Tuning a nanobody against a Halogranum EthD domain

The target is an EthD domain-containing protein from Halogranum, possibly represented by just one domain.

Target sequence: MIKLVITLTRKEGTSFEEFKEYYLDEHVPIAEDITNLRKYTVAFALSPDRAEYDAVAELYFDSPGDLREGMESEAANAALEDIPNFAEPDAGFNMATEELVQVDRT

Starting nanobody sequence: EVQLVESGGGLVQTGGSLRLSCTASGSLLLFQYLGWYRQVPGTQYELVAGISSSGRTTYEDSVKGRFTISRDNAKNTLYLQMNSLKPEDTGMYYCAGRALYLEGLSWGQGTQVTVSS

Computed backbone of the complex, before any changes:
Amino acid sequence: MIKLVITLTRKEGTSFEEFKEYYLDEHVPIAEDITNLRKYTVAFALSPDRAEYDAVAELYFDSPGDLREGMESEAANAALEDIPNFAEPDAGFNMATEELVQVDRT
Amino acid sequence: EVQLVESGGGLVQTGGSLRLSCTASGSLLLFQYLGWYRQVPGTQYELVAGISSSGRTTYEDSVKGRFTISRDNAKNTLYLQMNSLKPEDTGMYYCAGRALYLEGLSWGQGTQVTVSS
């Protein structure tokens, strides 16, 4: 599958708990409607005071074309407009990747 | 796919001003960094000015203090205000940026700027 990986850092002046609460309660409901999205996970740092980033979002698509169409959708635009409400812009990285599962014992 | 279209180029005398516009067919928010590039035919593209999603700007030394880059996300438009133009500013000007879903730059078609002496 194709996966867009996005790192996030909390907005200056907010706590990790405020960041996590907004992300799950306000941002995720916007982002989950992104066109062609097959799987969506948000992973939070276990030790945010020691971690380089507060969270990693992973958005899954069937193809690079589906990713492109998804990120150009109205829902993706709304999600991008919401980012500054809880996260620092320009912090970290994003990367489009091909995920090849090596082990799955779930 | 998002398209970028430049306008506002033209012929201007030395010391004059122009304002270039770059309108996206979709959201400028897809681009974490946007820039204006210029080229004299047969040469490499030169970054003139860049702007991040947070509004941080960079400028080529030869244009610093004369050119100003800005963005209007509500209009999906990137601007380049060009003041105190010189003949060496003559060239084709392109807006470009890297979209989240692409590994390369997305480029506009270009707009010609000609500065006469």
């Amino acid at each position: 599958m194709i996966k867009l990986v996005i790192t996030l850092t909390r907005k200056e002046g907010t706590s990790f708990e405020e960041f996590k609460e907004y992300y799950l309660d306000e941002h995720v409901p916007i982002a989950e409607d992104i066109t062609n999205l097959r799987k969506y996970t948000v992973a939070f740092a276990l030790s945010p005071d020691r971690a380089e980033y507060d969270a990693v979002a992973e958005l899954y698509f069937d193809s690079p074309g589906d990713l492109r169409e998804g990120m150009e959708s109205e829902a993706a635009n709304a999600a991008l407009e919401d980012i500054p409400n809880f996260a620092e812009p320009d912090a970290g990285f994003n990367m489009a990747t091909e995920e090849l599962v090596q082990v799955d014992r779930t | 796919e998002v398209q970028l279209v430049e306008s506002g180029g033209g012929l201007v005398q030395t010391g004059g001003s122009l304002r270039l516009s770059c309108t996206a067919s979709g959201s400028l928010l897809l681009f974490q960094y946007l820039g204006w590039y210029r080229q004299v035919p047969g040469t490499q593209y030169e970054l003139v000015a860049g702007i991040s999603s947070s509004g941080r700007t960079t400028y080529e030394d030869s244009v610093k203090g004369r050119f100003t880059i800005s963005r209007d996300n509500a209009k999906n438009t990137l601007y380049l205000q060009m003041n105190s133009l010189k003949p060496e500013d003559t060239g084709m000007y392109y807006c470009a940026g890297r979209a989240l879903y692409l590994e390369g730059l997305s480029w506009g078609q270009g707009t010609q700027v000609t500065v006469s002496s």

Numbering runs sequentially along each chain, not by an antibody scheme. The site spans the target's helical residues Leu67, Arg68, Met71, Glu72, Asn77, Leu80 and Glu81, strand residues Leu4 and Asn94 to Ala96, and loop residues Pro89 and Asp90.

Every structure and outcome here is a computer prediction, not a laboratory measurement. Each candidate is made from, and compared with, the parent sequence, meaning the best binder so far. All substitutions are in the binder.

Problem. Could L100F give the binder a tighter predicted hold on the target?

Solution. No, the predicted hold is looser. Leu100 in CDR3 rests against target Asn94, whereas the phenylalanine candidate cannot be placed with confidence. A rigid ring may be too bulky here.

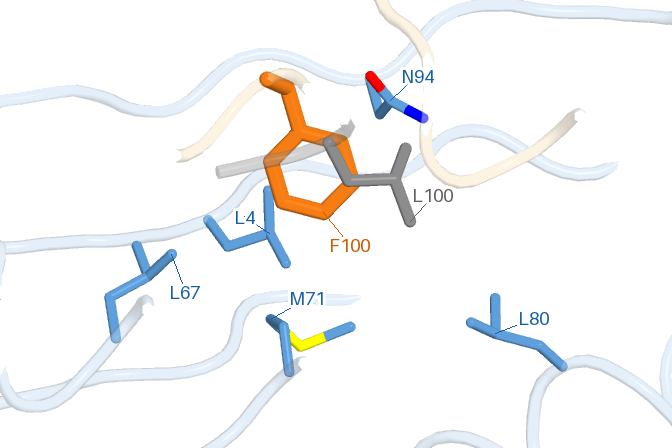
L100F near target Leu4, Leu67, Met71, Leu80 and Asn94, with the old side chain gray, the new one orange and target residues blue, as in all close-ups. Here and below, any dashes link polar atoms that lie close in one sampled model; only those that persist from model to model count as bonds in the text.

Problem. After S53K, is the binder predicted to attach better?

Solution. Yes, it attaches better in the model, and this becomes the parent sequence. Ser53 in CDR2 hydrogen-bonds to target Asp90 through both side chain and backbone. Lysine keeps only the backbone bond, so the hydroxyl appears dispensable. Positive charge may suit this acidic loop, although no salt bridge appears.

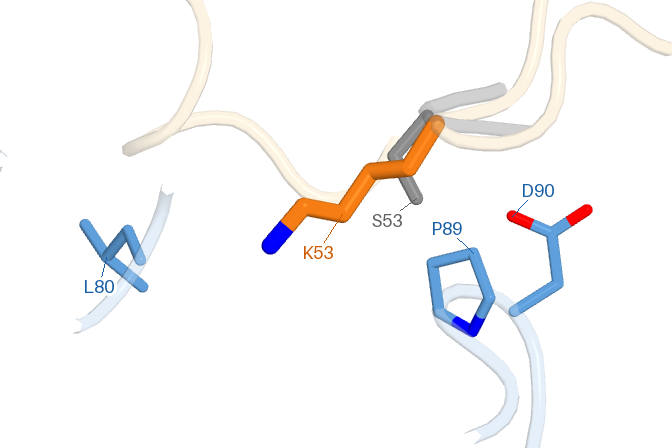
S53K near target Leu80, Pro89 and Asp90.

Problem. Determine whether predicted binding rises after L30Y/Q32Y.

Solution. No, it is predicted to fall sharply. In CDR1, Leu30 nestles against target Met71, Glu72 and Leu80, while Gln32 grazes target Pro89 and Asn94. With two tyrosines, no reliable arrangement emerges. Crowding is plausible, but neither substitution can be singled out.

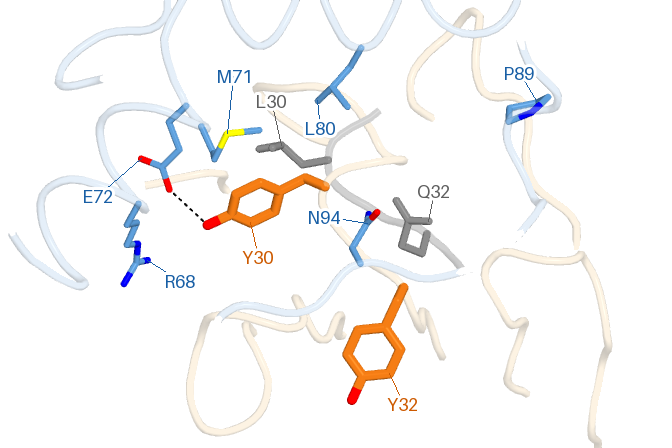
L30Y/Q32Y near target Arg68, Met71, Glu72, Leu80, Pro89 and Asn94.

Problem. Could S27G/S52D/S54R tighten the predicted hold?

Solution. No, the predicted hold is far looser, and the binder's placement is uncertain. Ser27 in CDR1 hydrogen-bonds to target Asn77, and Ser52 and Ser54 in CDR2 to target Asp90. All three hydroxyls disappear, and the new aspartate may repel Asp90.

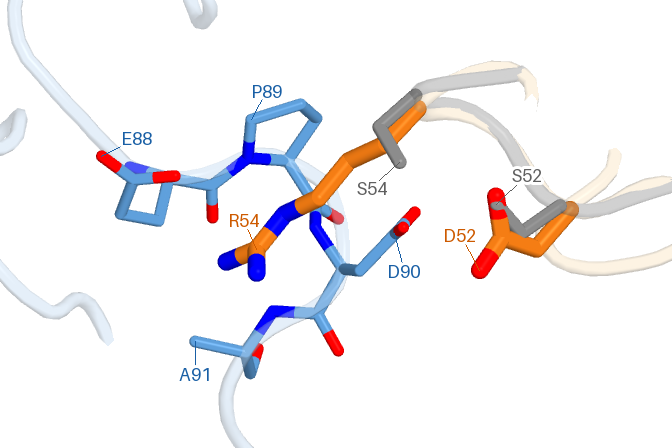
S54R/S52D overlaid on the parent's pose near target Glu88, Pro89, Asp90 and Ala91.

Problem. Does the model attach the binder better after L29F/L100N?

Solution. No, it attaches much less well, with no dependable modelled fit. Leu29 in CDR1 lies against target Leu80 and Glu81, and in this parent Leu100 touches target Leu4, Met71 and Leu80. Enlarging one leucine and making the other polar probably disrupts this hydrophobic packing.

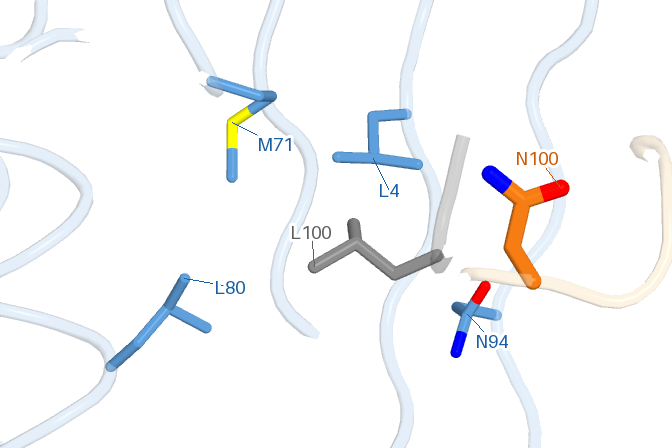
L100N overlaid on the parent's pose near target Leu4, Met71, Leu80 and Asn94.

Problem. Determine whether computed binding rises after R98Y.

Solution. No, computed binding falls steeply, and the complex becomes uncertain. Arg98 in CDR3 only brushes target Asn94, too little contact to explain the result. A flexible, positive side chain may help the loop keep its shape.

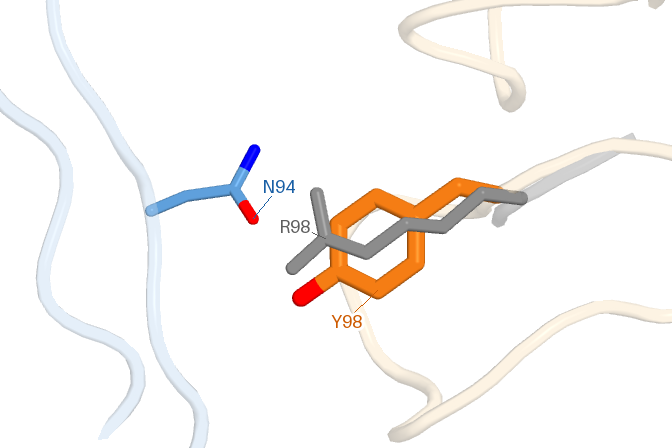
R98Y near target Asn94.

Problem. Could L30Y/S52K/Y101W give a tighter predicted hold?

Solution. No, the predicted hold is much looser, without a trustworthy pose. Tyr101 in CDR3 lies along target Leu67, Arg68 and Glu72 and hydrogen-bonds to Glu72. Tryptophan lacks its hydroxyl, but the binder's Leu30 packing and Ser52 hydrogen bond are disturbed too, so the cause is unresolved.

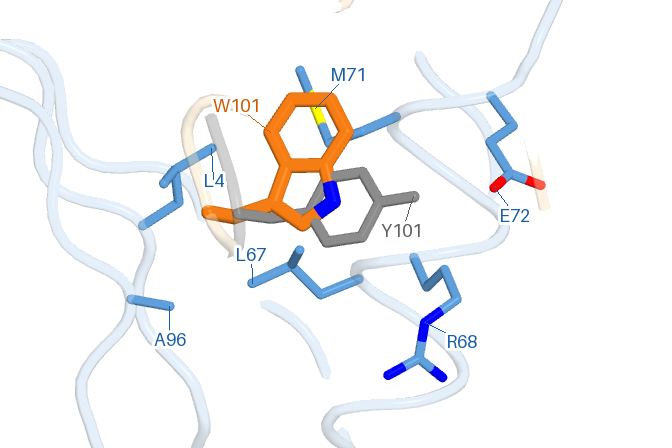
Y101W near target Leu4, Leu67, Arg68, Met71, Glu72 and Ala96.

Problem. After L30Y/S52R/L100R, is attachment expected to improve?

Solution. No, it is expected to be far poorer, and the model settles on no clear fit. Both leucines touch target Met71 and Leu80, a greasy patch where arginine's charge would probably be costly. The binder also gives up the Ser52 hydroxyl that bonds to target Asp90.

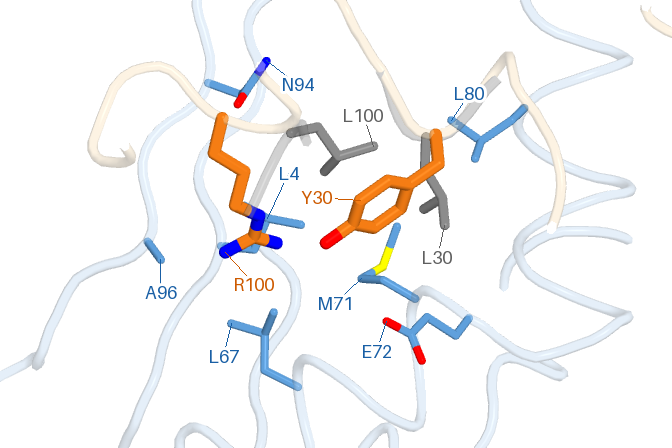
L100R/L30Y overlaid on the parent's pose near target Leu4, Leu67, Met71, Glu72, Leu80, Asn94 and Ala96.

Problem. Determine whether predicted binding rises after Y101R.

Solution. No, predicted binding drops a long way, leaving the pose in doubt. Arginine could in principle pair with target Glu72, but it replaces the ring lying on target Leu67 and Arg68 and may repel the latter. This lone substitution suggests that tyrosine's combination of packing and hydrogen bonding matters.

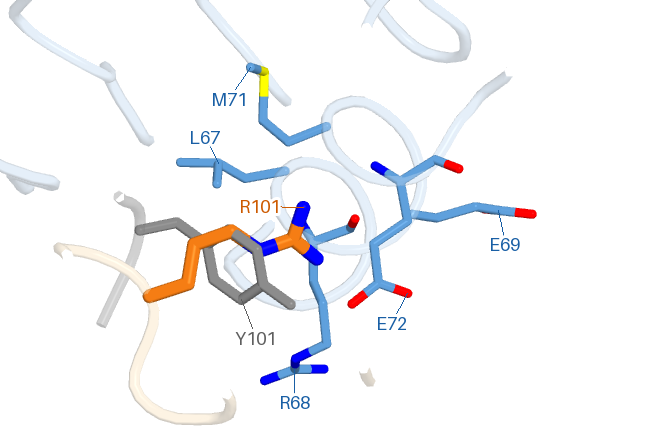
Y101R overlaid on the parent's pose near target Leu67, Arg68, Glu69, Met71 and Glu72.

Problem. Could L100I give the binder a tighter predicted hold?

Solution. Yes, the predicted hold is tighter, and isoleucine enters the parent sequence. Leu100 touches target Leu4, Met71 and Leu80, while Ile100 leans on target Asn94. These contacts do not explain the gain. Isoleucine keeps leucine's size and hydrophobicity, and its branch near the backbone may steady CDR3.

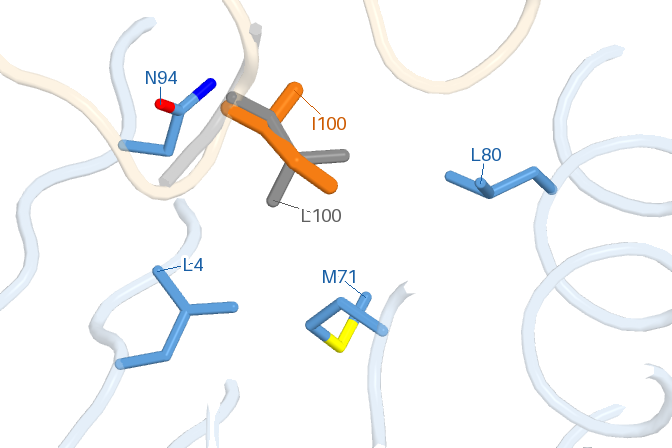
L100I near target Leu4, Met71, Leu80 and Asn94.

Problem. Is the binder predicted to attach better after L29S/Y101H?

Solution. No, predicted attachment is much worse, with no convincing placement. Serine offers little to replace Leu29's packing against target Leu80 and Glu81. Histidine is shorter than Tyr101 and may not reach target Glu72. Either loss could be responsible.

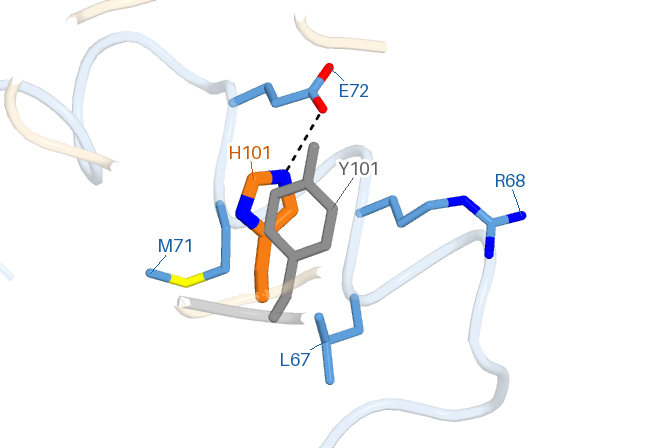
Y101H near target Leu67, Arg68, Met71 and Glu72.

Problem. Determine whether modelled binding rises after L29D.

Solution. No, modelled binding falls. Leucine's packing against target Leu80 and Glu81 gives way to a negative charge close to Glu81, which probably repels it. The neighboring hydrogen bond from binder Ser27 to target Asn77 also disappears.

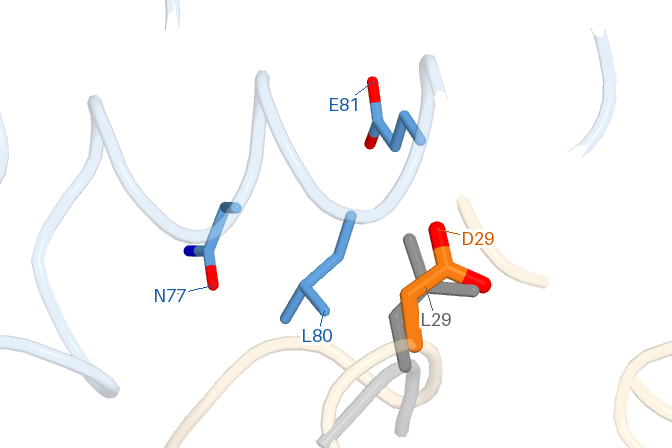
L29D near target Asn77, Leu80 and Glu81.

Problem. Could S52H/E103T tighten the predicted hold?

Solution. No, the predicted hold loosens. Histidine only skims target Asp90, where Ser52 makes a hydrogen bond. In CDR3, Glu103's faint contact with target Ala96 vanishes with threonine. The lost hydrogen bond is the likelier cause, though it is not tested alone.

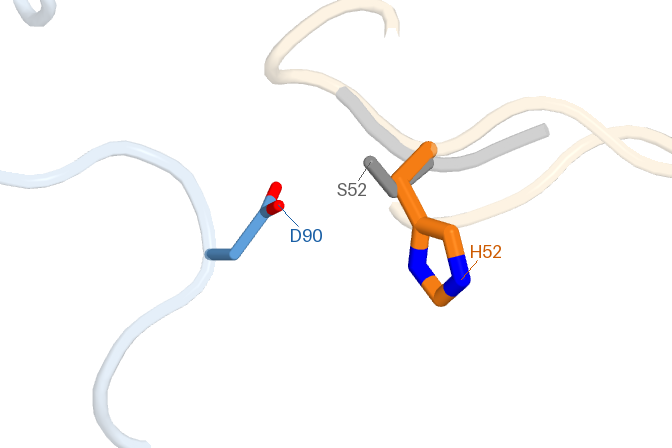
S52H near target Asp90.

Problem. After R98K/L102E, is the binder expected to attach better?

Solution. Yes, it is expected to attach better, and both substitutions join the parent sequence. Neither original CDR3 residue steadily touches the target in this parent. Lys98 now brushes target Asn94, and Glu102 brushes target Arg68. Retaining positive charge at 98 and offering Arg68 an opposite charge may help, but such light contacts settle little.

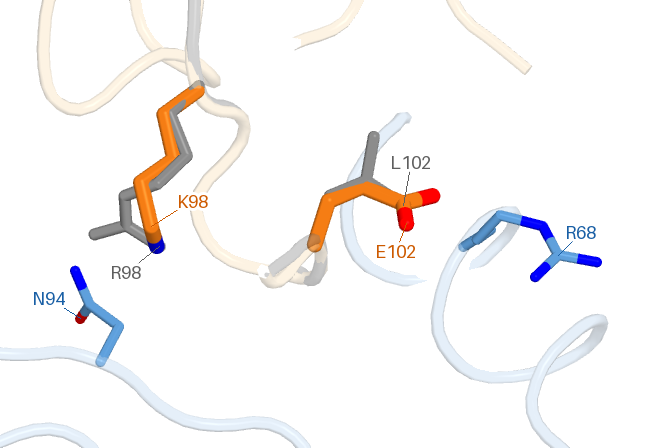
R98K/L102E near target Arg68 and Asn94.

Problem. Determine whether predicted binding rises after R56K/T58N/A99L.

Solution. Yes, predicted binding rises, and all three substitutions carry forward. In CDR2, Arg56's salt bridge with target Asp90 dwindles to a glancing lysine contact. Binder positions 58 in CDR2 and 99 in CDR3 have no lasting target contact before or after. The contacts leave the gain unexplained, though the salt bridge seems dispensable.

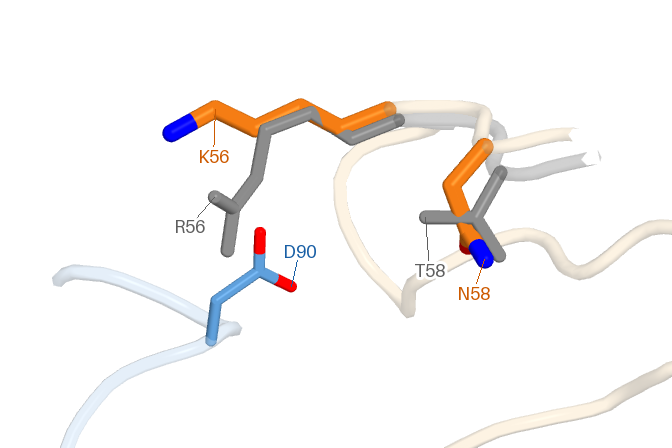
R56K/T58N near target Asp90.

Problem. Could S52D/K56R/Y101V give a tighter predicted hold?

Solution. No, the predicted hold is far looser, and no reliable pose is found. Arginine returns to binder position 56, but aspartate replaces Ser52, a hydrogen-bond donor to target Asp90. Valine can supply neither Tyr101's broad surface against target Leu67, Arg68 and Met71 nor its bond to Glu72. Both losses could contribute.

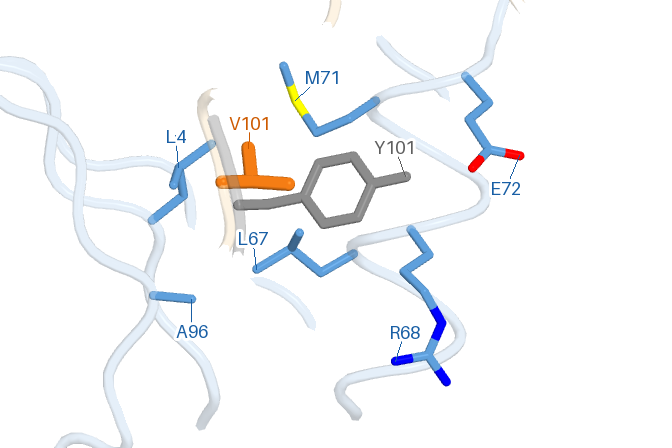
Y101V overlaid on the parent's pose near target Leu4, Leu67, Arg68, Met71, Glu72 and Ala96.

Problem. Does the model attach the binder better after I100P?

Solution. No, modelled attachment is much worse. Proline keeps isoleucine's contact with target Asn94, adds one with target Leu4 and makes a backbone-to-backbone hydrogen bond with target Ala96. Extra contacts thus guarantee nothing. Proline's constrained backbone may force an unfavorable CDR3 shape.

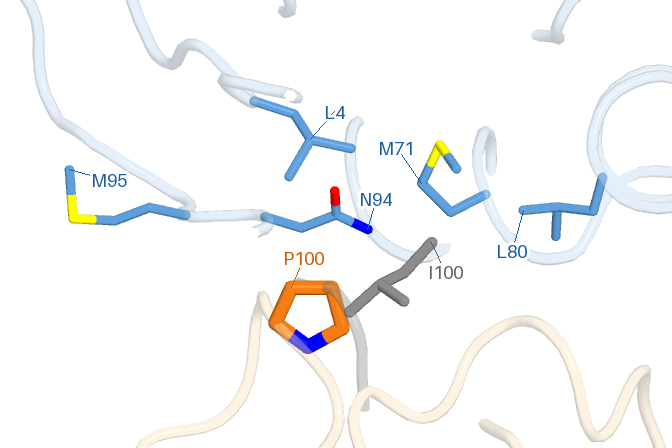
I100P near target Leu4, Met71, Leu80, Asn94 and Met95.

Problem. Determine whether computed binding rises after S54R/Y101R.

Solution. No, computed binding falls heavily, and the docking is uncertain. The binder loses both Ser54's compact grip on target Asp90 and Tyr101's ring against the target helix. Y101R is already damaging alone in an earlier parent, so this says little about S54R.

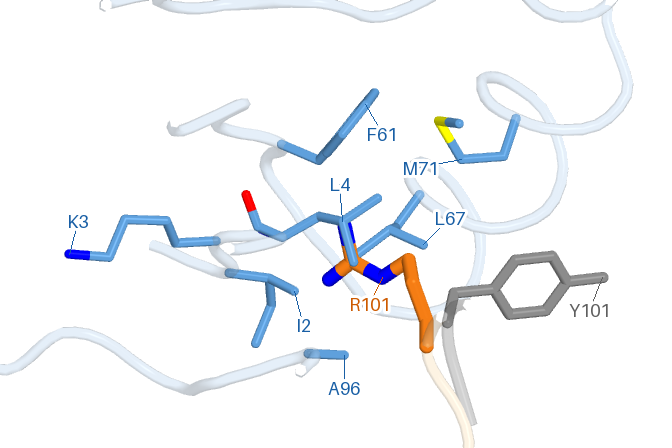
Y101R overlaid on the parent's pose near target Ile2, Lys3, Leu4, Phe61, Leu67, Met71 and Ala96.

Problem. Could L29I/S54N give the binder a tighter predicted hold?

Solution. No, the predicted hold is far looser. Ile29 keeps leucine's contacts with target Leu80 and Glu81 and adds Asn77. Asn54 preserves serine's hydrogen bonds to target Asp90 and adds packing there and on Pro89. Elsewhere, binder Ile100 gains target Leu80 and binder Tyr101 gains packing on target Glu72, but binder Leu30 loses target Met71 and Leu80. That loss may outweigh the gains.

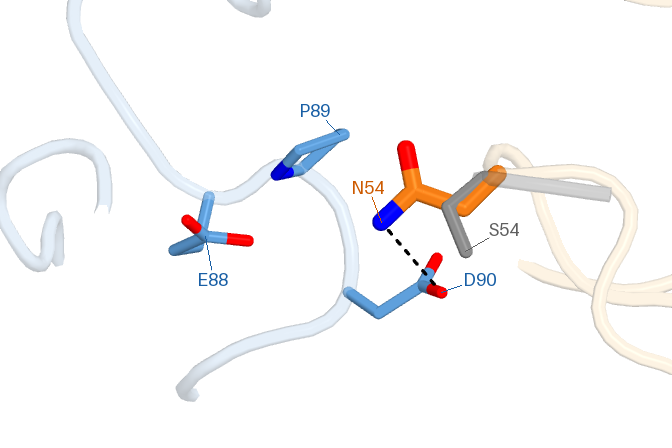
S54N near target Glu88, Pro89 and Asp90.

The best design carries S53K/R56K/T58N/R98K/A99L/L100I/L102E. It is predicted to bind far better than the start, with a confidently modelled interface.

Final sequence: EVQLVESGGGLVQTGGSLRLSCTASGSLLLFQYLGWYRQVPGTQYELVAGISKSGKTNYEDSVKGRFTISRDNAKNTLYLQMNSLKPEDTGMYYCAGKLIYEEGLSWGQGTQVTVSS

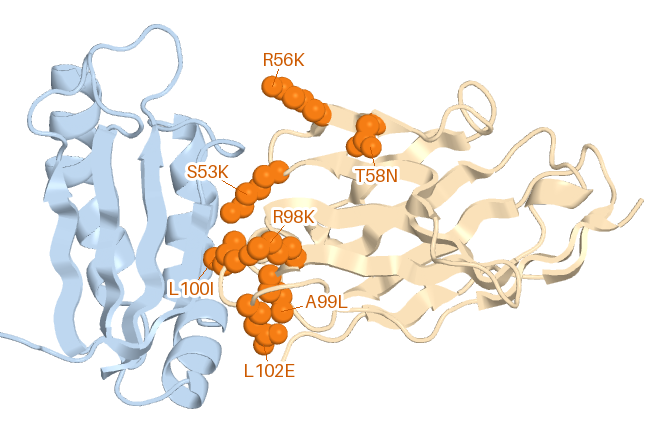
The final complex, with the target pale blue, the binder pale orange and side chains that differ from the start as orange spheres.

Along the target's helices, the predictions favor binder leucines at 29 and 30, covering Leu80, Glu81, Met71 and Glu72, and Tyr101, lying on Leu67, Arg68 and Met71 while hydrogen-bonding to Glu72. Binder Val2 also touches target Glu72, and binder Ser27 bonds to target Asn77. Target Asn94 receives a hydrogen bond from binder Gln32 and packing from position 100, where isoleucine fares best. At the target's loop, the favored binder has small hydroxyl donors at 52 and 54 for Asp90, with Lys53 resting on Pro89 and bonding to Asp90 through its backbone.

Single substitutions argue against aspartate at binder position 29, tyrosine at 98, phenylalanine or proline at 100, and arginine at 101. Replacing binder Leu30, Ser52 or Ser54 is also disfavored, though only in combinations. Overall, the predictions favor preserving the hydrophobic and hydrogen-bonding anchors while adjusting the residues around them.